Substitutions in a minibinder against a single-stranded DNA-binding protein

The target is a single-stranded DNA-binding protein from Micrococcales.

Target sequence: MTNGVTITVVGWAATDPREVVGEGVPFTSFRVASTPRRYDARAGAWQDGRTEWFTVKAFRDTAVNVAGSVRKGDPVVVHGRLRTEEWDTESGPRTGLVVDAGAVGHDLSRGTAVFTRRTHATAEAPADTGAVTS

Starting minibinder, the first template: GPRPSPEFQAAFDALRDEVERMVREAAERLGRPIEYIFLPLPPQEEDGDPYWKVSLLVRLGDRPLSYHVGAANAAELAGFRERILERAREFLQ

Predicted complex (target, then binder):
């Protein structure tokens, strides 16, 4: 049994994914907003709950595919590992929720998408990394 | 998406060059490539945060090591320079 939290978030991309550029491991990040609906028996109606915000991070091939596919405003489903992340600021440490994504997809209950199967391109040899920076 | 100011970009680029140099030296010492990320993420307007989150991640073992700072401008980023480089040295040992 492995410690940790696995989560599925259904919501909307609030930002475009970061472009995958530069050296190092391919990486992208975008924000997801999820606003659950709750039935309020006292009001006899469905009500919006509190919007929860997540930073979604993806790596390697998933990062490239997400950056090429997801856009701000898209309905998404994200499945992955949930964690808190802390960062220092001049006014003290801050924290936020992060999902390290294992899978990201469009939420087809909200619309349609065109799927293109990705052939794996060799992303090797940033040989130019050494040459460009030397 | 939003772009950092030219001053912020210049300060970040100088830090990136230093971090990437350290990574290359460590990779040569260890005889293998080192997985890392060093990049800024734009401000999160929904949280009212005015800063770029500058993230360092390095993977040498089973767990990635990470350090993150929020800096609104080049002066704030410069204030974190030594901490960022110290963490990079620690992560790469």
């Amino acid at each position: 049994m492995t410690n940790g939290v696995t989560i599925t978030v259904v919501g909307w991309a609030a930002t475009d994914p970061r472009e995958v550029v530069g050296e190092g491991v391919p990486f992208t990040s975008f924000r997801v907003a999820s606003t659950p609906r709750r039935y309020d028996a006292r009001a006899g109606a469905w009500q919006d709950g509190r919007t929860e915000w997540f930073t979604v991070k993806a790596f390697r091939d998933t990062a490239v595919n997400v950056a090429g596919s997801v856009r701000k405003g898209d309905p998404v489903v994200v499945h992955g590992r949930l964690r808190t992340e802390e960062w220092d600021t001049e006014s003290g440490p801050r924290t936020g929720l992060v999902v390290d994504a294992g899978a990201v997809g469009h939420d087809l209950s909200r619309g349609t998408a065109v799927f293109t199967r990705r052939t794996h391109a060799t992303a090797e040899a940033p040989a130019d990394t050494g040459a460009v920076t030397s | 998406g939003p772009r950092p100011s030219p001053e912020f970009q210049a300060a970040f680029d100088a830090l990136r060059d230093e971090v990437e140099r350290m990574v290359r030296e460590a990779a040569e010492r260890l005889g293998r490539p080192i997985e890392y990320i060093f990049l800024p993420l734009p401000p999160q307007e929904e949280d009212g945060d005015p800063y770029w989150k500058v993230s360092l991640l390095v993977r040498l073992g089973d767990r990635p090591l990470s350090y993150h700072v929020g800096a609104a401008n080049a002066a704030e980023l410069a204030g974190f320079r030594e901490r960022i480089l110290e963490r990079a040295r620690e992560f790469l040992q």

All structures here are modelled, and every effect on binding is a prediction drawn from them rather than a measurement.

Trial 1 makes the binder substitution L41A, and predicted affinity falls sharply. L41, on the binder's first strand, rests against target S29, whereas the alanine variant cannot be placed reliably on the target. A methyl group is probably too small to fill this site.

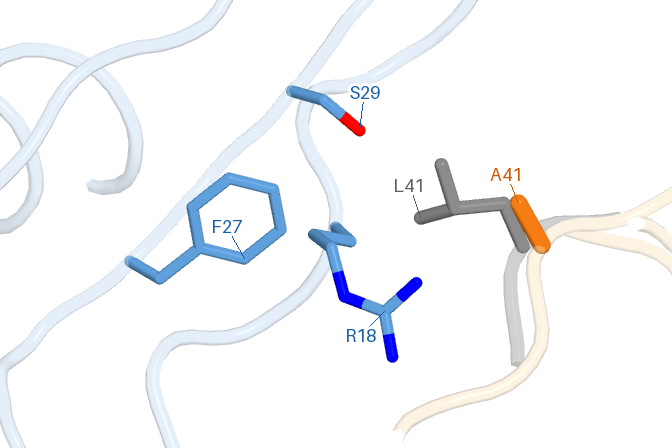
L41A near target R18, F27 and S29, with the old side chain gray, the new one orange and target residues blue. Throughout, dashed lines are the polar contacts of just the one model drawn; some don't hold up in repeat predictions, and the text doesn't count them.

In trial 2, E46K has a strongly negative predicted effect. Binder loop residue E46 forms a salt bridge with target R31 and lies against target W53. With lysine, no dependable binding mode emerges, plausibly because a positive charge now faces the arginine.

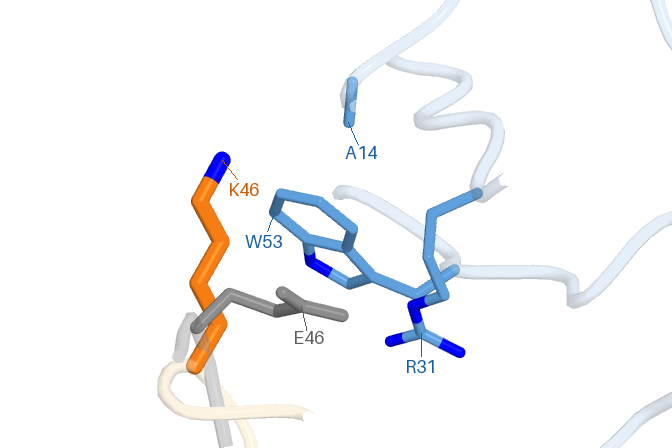
E46K with target A14, R31 and W53.

Trial 3, R24Y, underperforms the template in silico by a wide margin. R24, in the binder's first helix, only grazes target E23, yet the tyrosine variant has no well-defined placement. So slight a contact does not explain the loss.

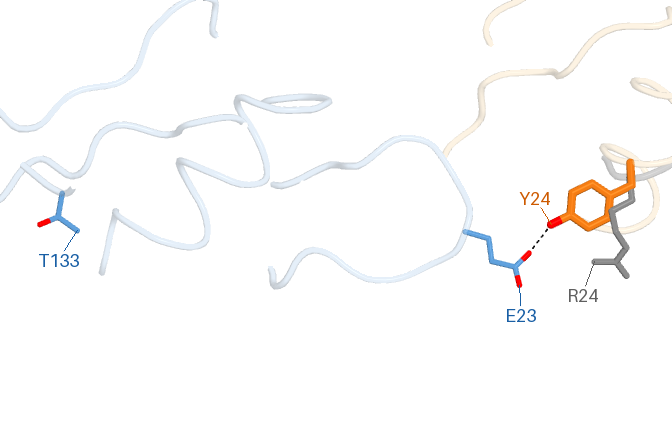
R24Y with target E23 and T133.

With D49Q in trial 4, predicted affinity decreases. Binder loop residue D49 pairs with target R94, while the neutral glutamine finds no lasting partner. Binder D47 also loses its salt bridge to target R31. A new contact between binder L41 and target F27 apparently does not compensate.

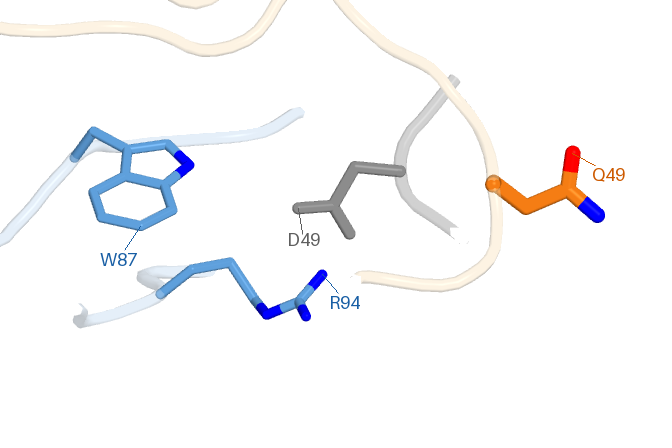
D49Q with target W87 and R94.

Trial 5 introduces R24M, and the modelled interaction gets much weaker. As with tyrosine, the complex becomes uncertain. Both substitutions remove a positive charge near target E23, which may matter more than the marginal contact suggests.

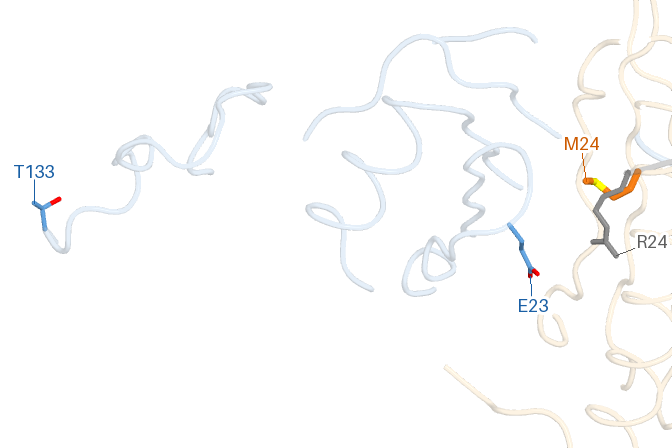
R24M with target E23 and T133.

In trial 6, D47T raises predicted affinity and enters the template. This binder loop position gives up its salt bridge with target R31 and keeps no persistent contact, while binder I37 gains one with target V25. The bridge seems dispensable, perhaps because binder E46 already pairs with the same arginine.

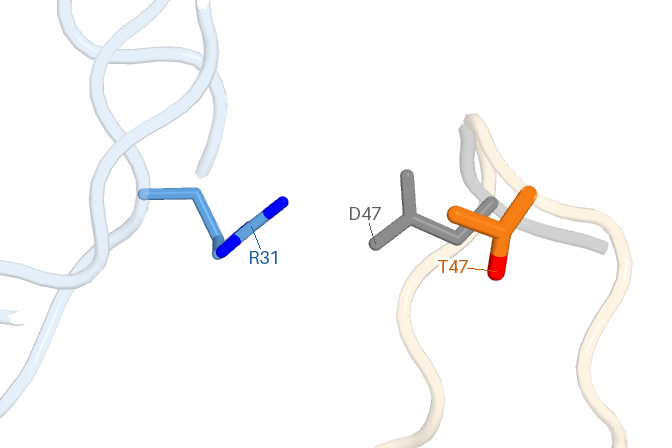
D47T with target R31.

Trial 7 tests L39F, and predicted affinity falls steeply. On the binder's first strand, leucine and phenylalanine both lie against target R18 and F27, so the contacts leave the result unexplained. The larger, rigid ring may fit the space poorly.

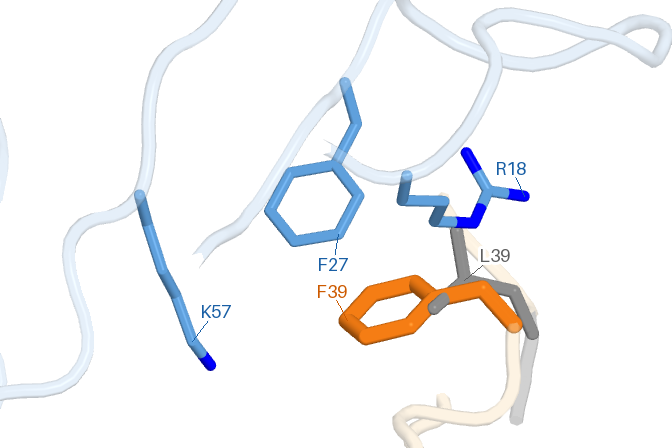
L39F with target R18, F27 and K57.

K53R, in trial 8, outperforms the template in silico and is carried forward. K53, on the binder's second strand, forms a salt bridge with target E85 but sits near the like-charged target K57. Arginine loses both relationships, stays against target W87 and approaches another positive residue, target R31. Binder Q44 gains a hydrogen bond to target T55, which may contribute, since the charge changes offer no clear advantage.

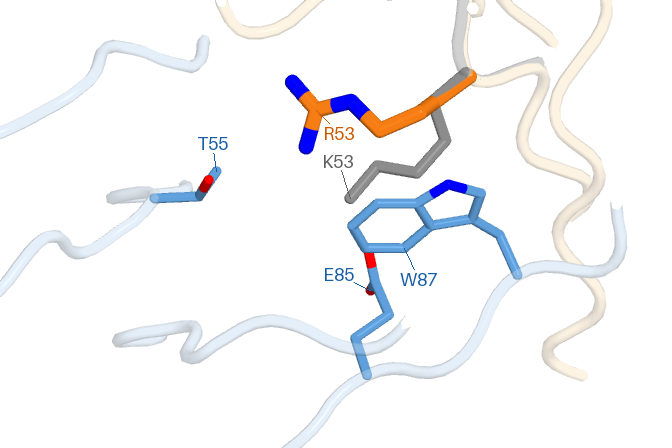
K53R with target T55, E85 and W87.

Trial 9 combines E46L/Y51H, and the predicted effect is strongly negative. In the template's loop, E46 engages target R31 and W53, while Y51 touches target T89 and hydrogen-bonds to target S91. The variant yields no trustworthy complex. Loss of the acid would fit trial 2, but the two substitutions cannot be separated here.

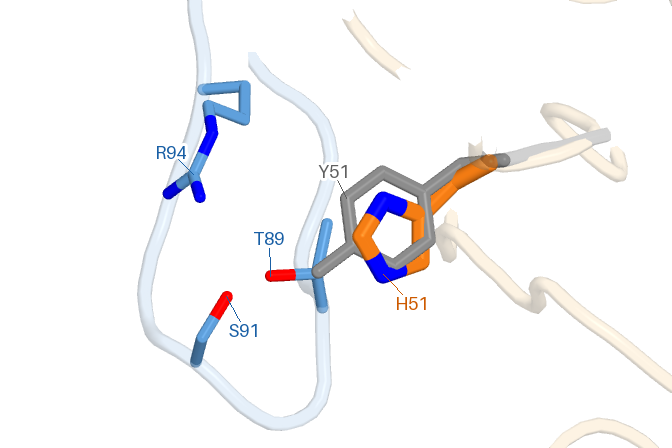
Y51H, overlaid on the template's pose, with target T89, S91 and R94.

Trial 10, L39I, leaves predicted affinity essentially unchanged, and the template keeps leucine. Isoleucine preserves the contacts with target R18 and F27, and the backbone of binder P40 gains a hydrogen bond to that arginine. An aliphatic side chain of the same size appears to serve equally well.

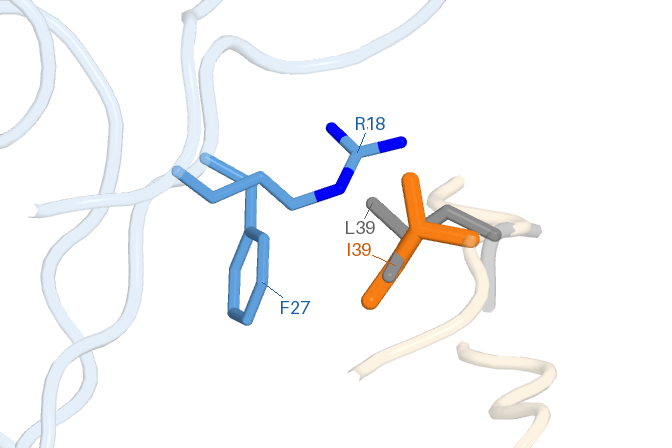
L39I with target R18 and F27.

With E20L/I37V in trial 11, the modelled interaction gets stronger, and both substitutions join the template. Position 20, in the binder's first helix, only brushes target E23 before and after. On the first strand, V37 retains target F27 and F59 but no longer reaches target V25, while binder Y36 settles against target E23. Removing an acid near that glutamate could help, as could a smaller side chain beside the aromatic rings, but neither change is isolated.

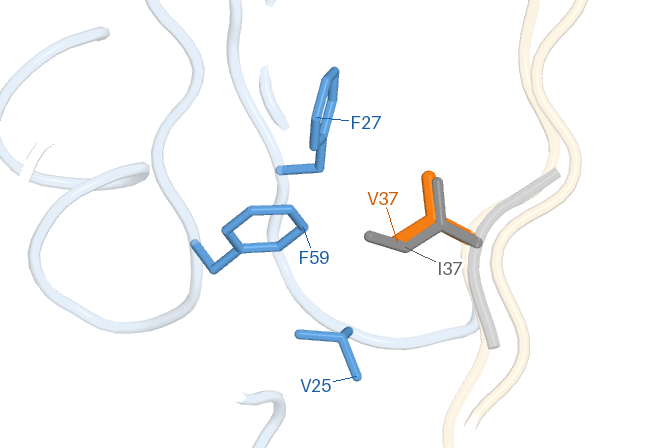
I37V with target V25, F27 and F59.

Trial 12 pairs L41E/Q44L, and predicted affinity decreases. Binder E41 hydrogen-bonds to target S29, where leucine made a packing contact. In the binder's loop, L44 stays against target R31 and adds target A14 and W53, but cannot keep glutamine's hydrogen bond to target T55. Despite some new packing nearby, the salt bridges from binder E46 and D49 to target R31 and R94 disappear, which may account for the decline.

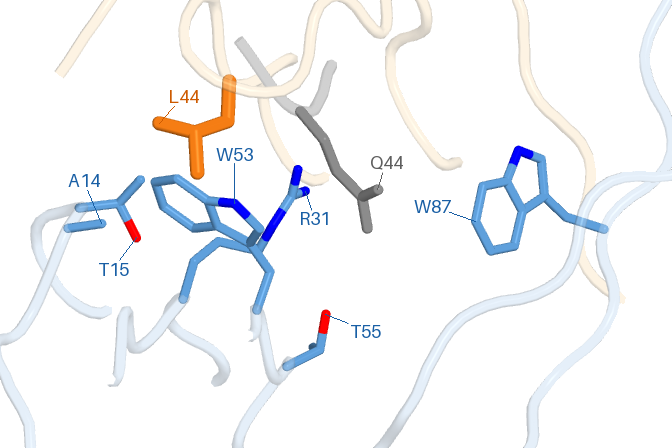
Q44L with target A14, R31, W53 and T55 among its neighbours.

Trial 13 takes L41E alone; the predicted effect is neutral, and the template stands. Glutamate hydrogen-bonds to target S29, lies against target F27 and pairs with target K57, although its nearness to target E85 may offset these gains. The position thus tolerates a longer polar side chain, which points to Q44L as the liability in trial 12.

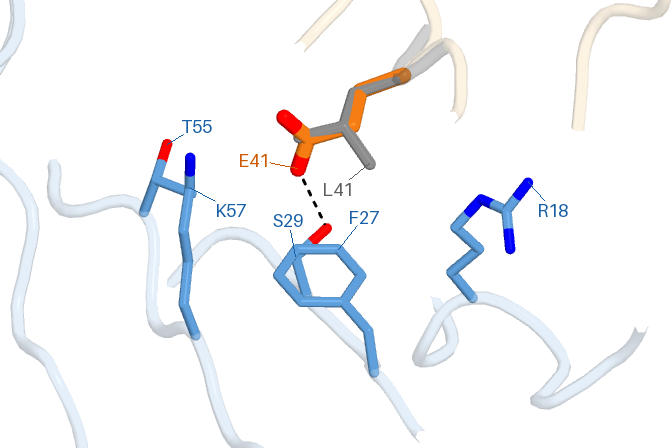
L41E with target R18, F27, S29, T55 and K57.

Y36W, in trial 14, performs about as well as the template in silico and is not kept. Tryptophan loses tyrosine's hydrogen bonds to target E23 and the target G24 backbone, but still covers both residues and keeps the main-chain hydrogen bond with target V25. Backbone pairing and an aromatic surface may matter more than the hydroxyl at this first-strand position.

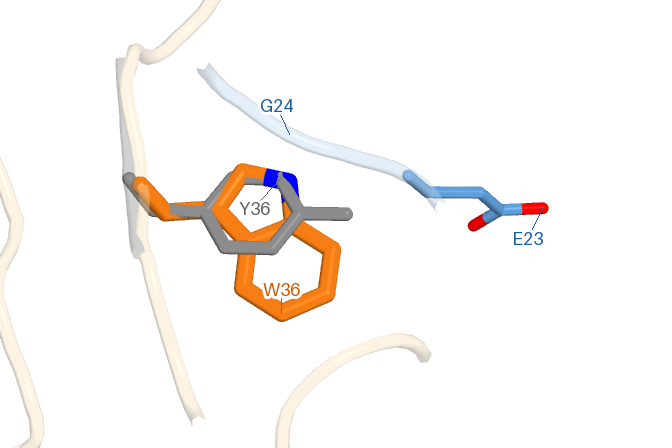
Y36W with target E23 and G24.

In trial 15, L39E/D49T brings a large fall in predicted affinity. Binder E39 forms a salt bridge with target R18 and stays against target F27, but binder T49 no longer holds target R94. Binder Q44 and E46 also lose their polar links to target T55 and R31, even as binder T47 gains contacts. The loss at position 49 echoes trial 4, though a charge at position 39 may add its own cost.

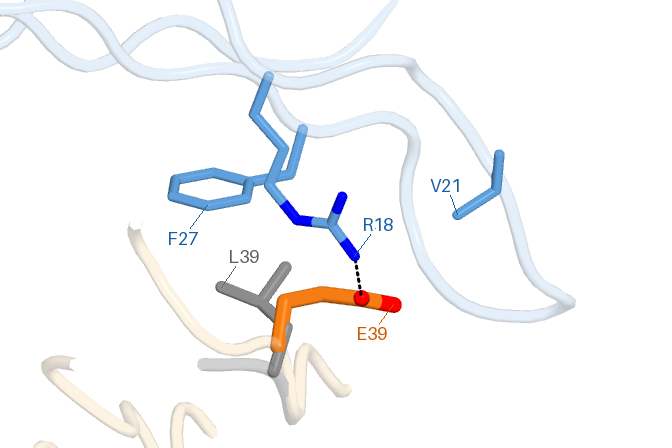
L39E with target R18, V21 and F27.

Trial 16 isolates Q44L, and the modelled interaction gets weaker. Leucine touches target R31 and W53 but lacks the hydrogen bond to target T55, and binder E46 and D49 again lose their salt bridges. This substitution suffices to explain trial 12, and suggests that glutamine helps position the loop's acids.

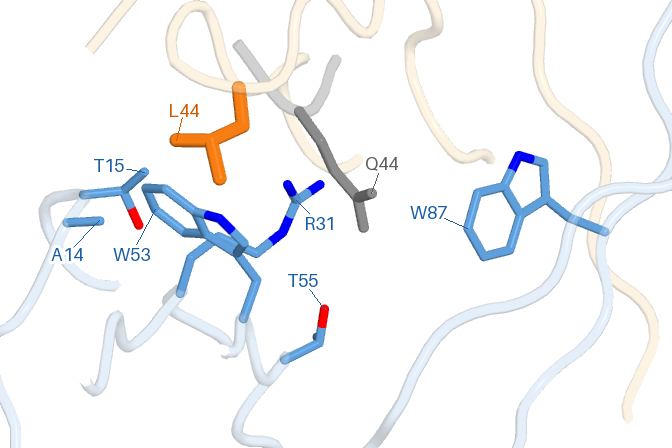
Q44L with target A14, T15, R31, W53, T55 and W87.

Trial 17 makes L20V, and predicted affinity holds steady, so leucine stays. Either binder residue has only glancing contact with target E23, consistent with a site that is indifferent to this small change in size.

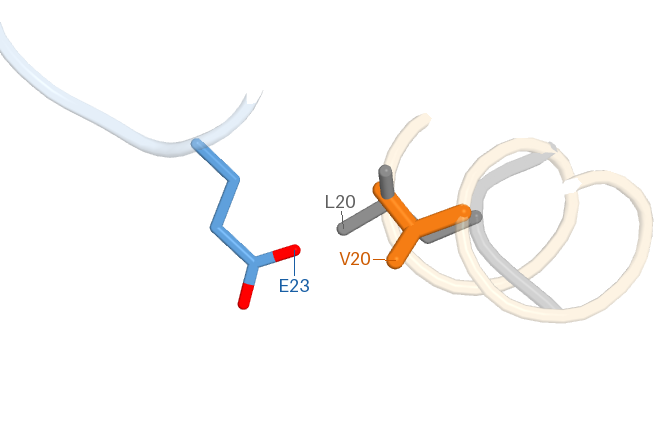
L20V with target E23.

In trial 18, S55N has no appreciable predicted effect and is not adopted. Serine, on the binder's second strand, scarcely reaches target K57, whereas asparagine hydrogen-bonds to it. The new bond may do little more than replace bonds to water.

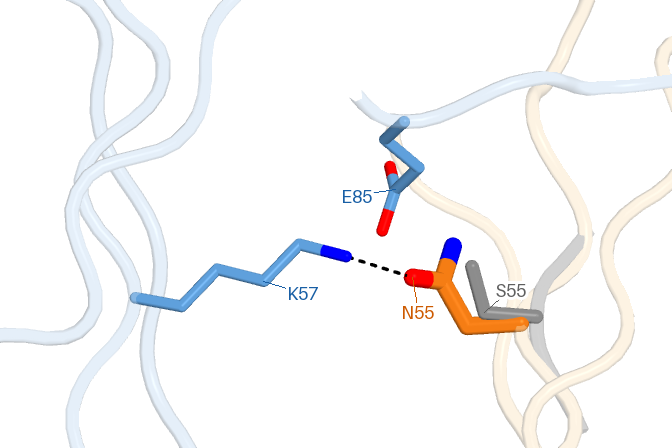
S55N with target K57 and E85.

The best design overall is the template from trial 11, which carries E20L/I37V/D47T/K53R and far outperforms the starting design in silico.

Final sequence: GPRPSPEFQAAFDALRDEVLRMVREAAERLGRPIEYVFLPLPPQEETGDPYWRVSLLVRLGDRPLSYHVGAANAAELAGFRERILERAREFLQ

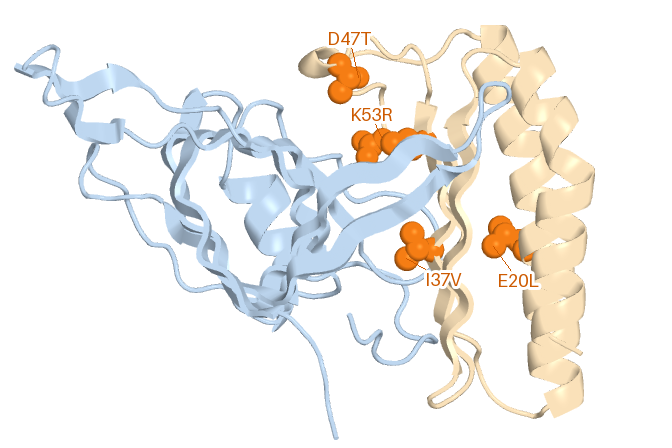
The final complex, with the target pale blue, the binder pale orange and the side chains changed by E20L/I37V/D47T/K53R as orange spheres.

The predictions favor a binder that pairs its backbone with the target in two places: binder Y36 with target V25, and binder H68 and G70 with target D88. Along the first strand they favor moderately sized aliphatic side chains, with V37 against target F27 and F59, and leucine or isoleucine at 39 against target R18 and F27. Binder position 41 accepts leucine or glutamate beside target S29, and at binder position 53 arginine is preferred to lysine against target W87. Binder E35 pairs with target R60 and binder F80 lies against target D88 and T89, though neither is tested.

In the binder's loop, the predictions favor specific polar partners: Q44 for target T55, E46 for target R31 and D49 for target R94, with threonine rather than another acid at 47. They also favor keeping binder R24, which forms a salt bridge with target E23 in the final model. They disfavor removing or reversing the charges at binder positions 24, 46 and 49, as well as phenylalanine at 39, alanine at 41 and leucine at 44. An added hydrogen bond or salt bridge does not by itself ensure higher predicted affinity.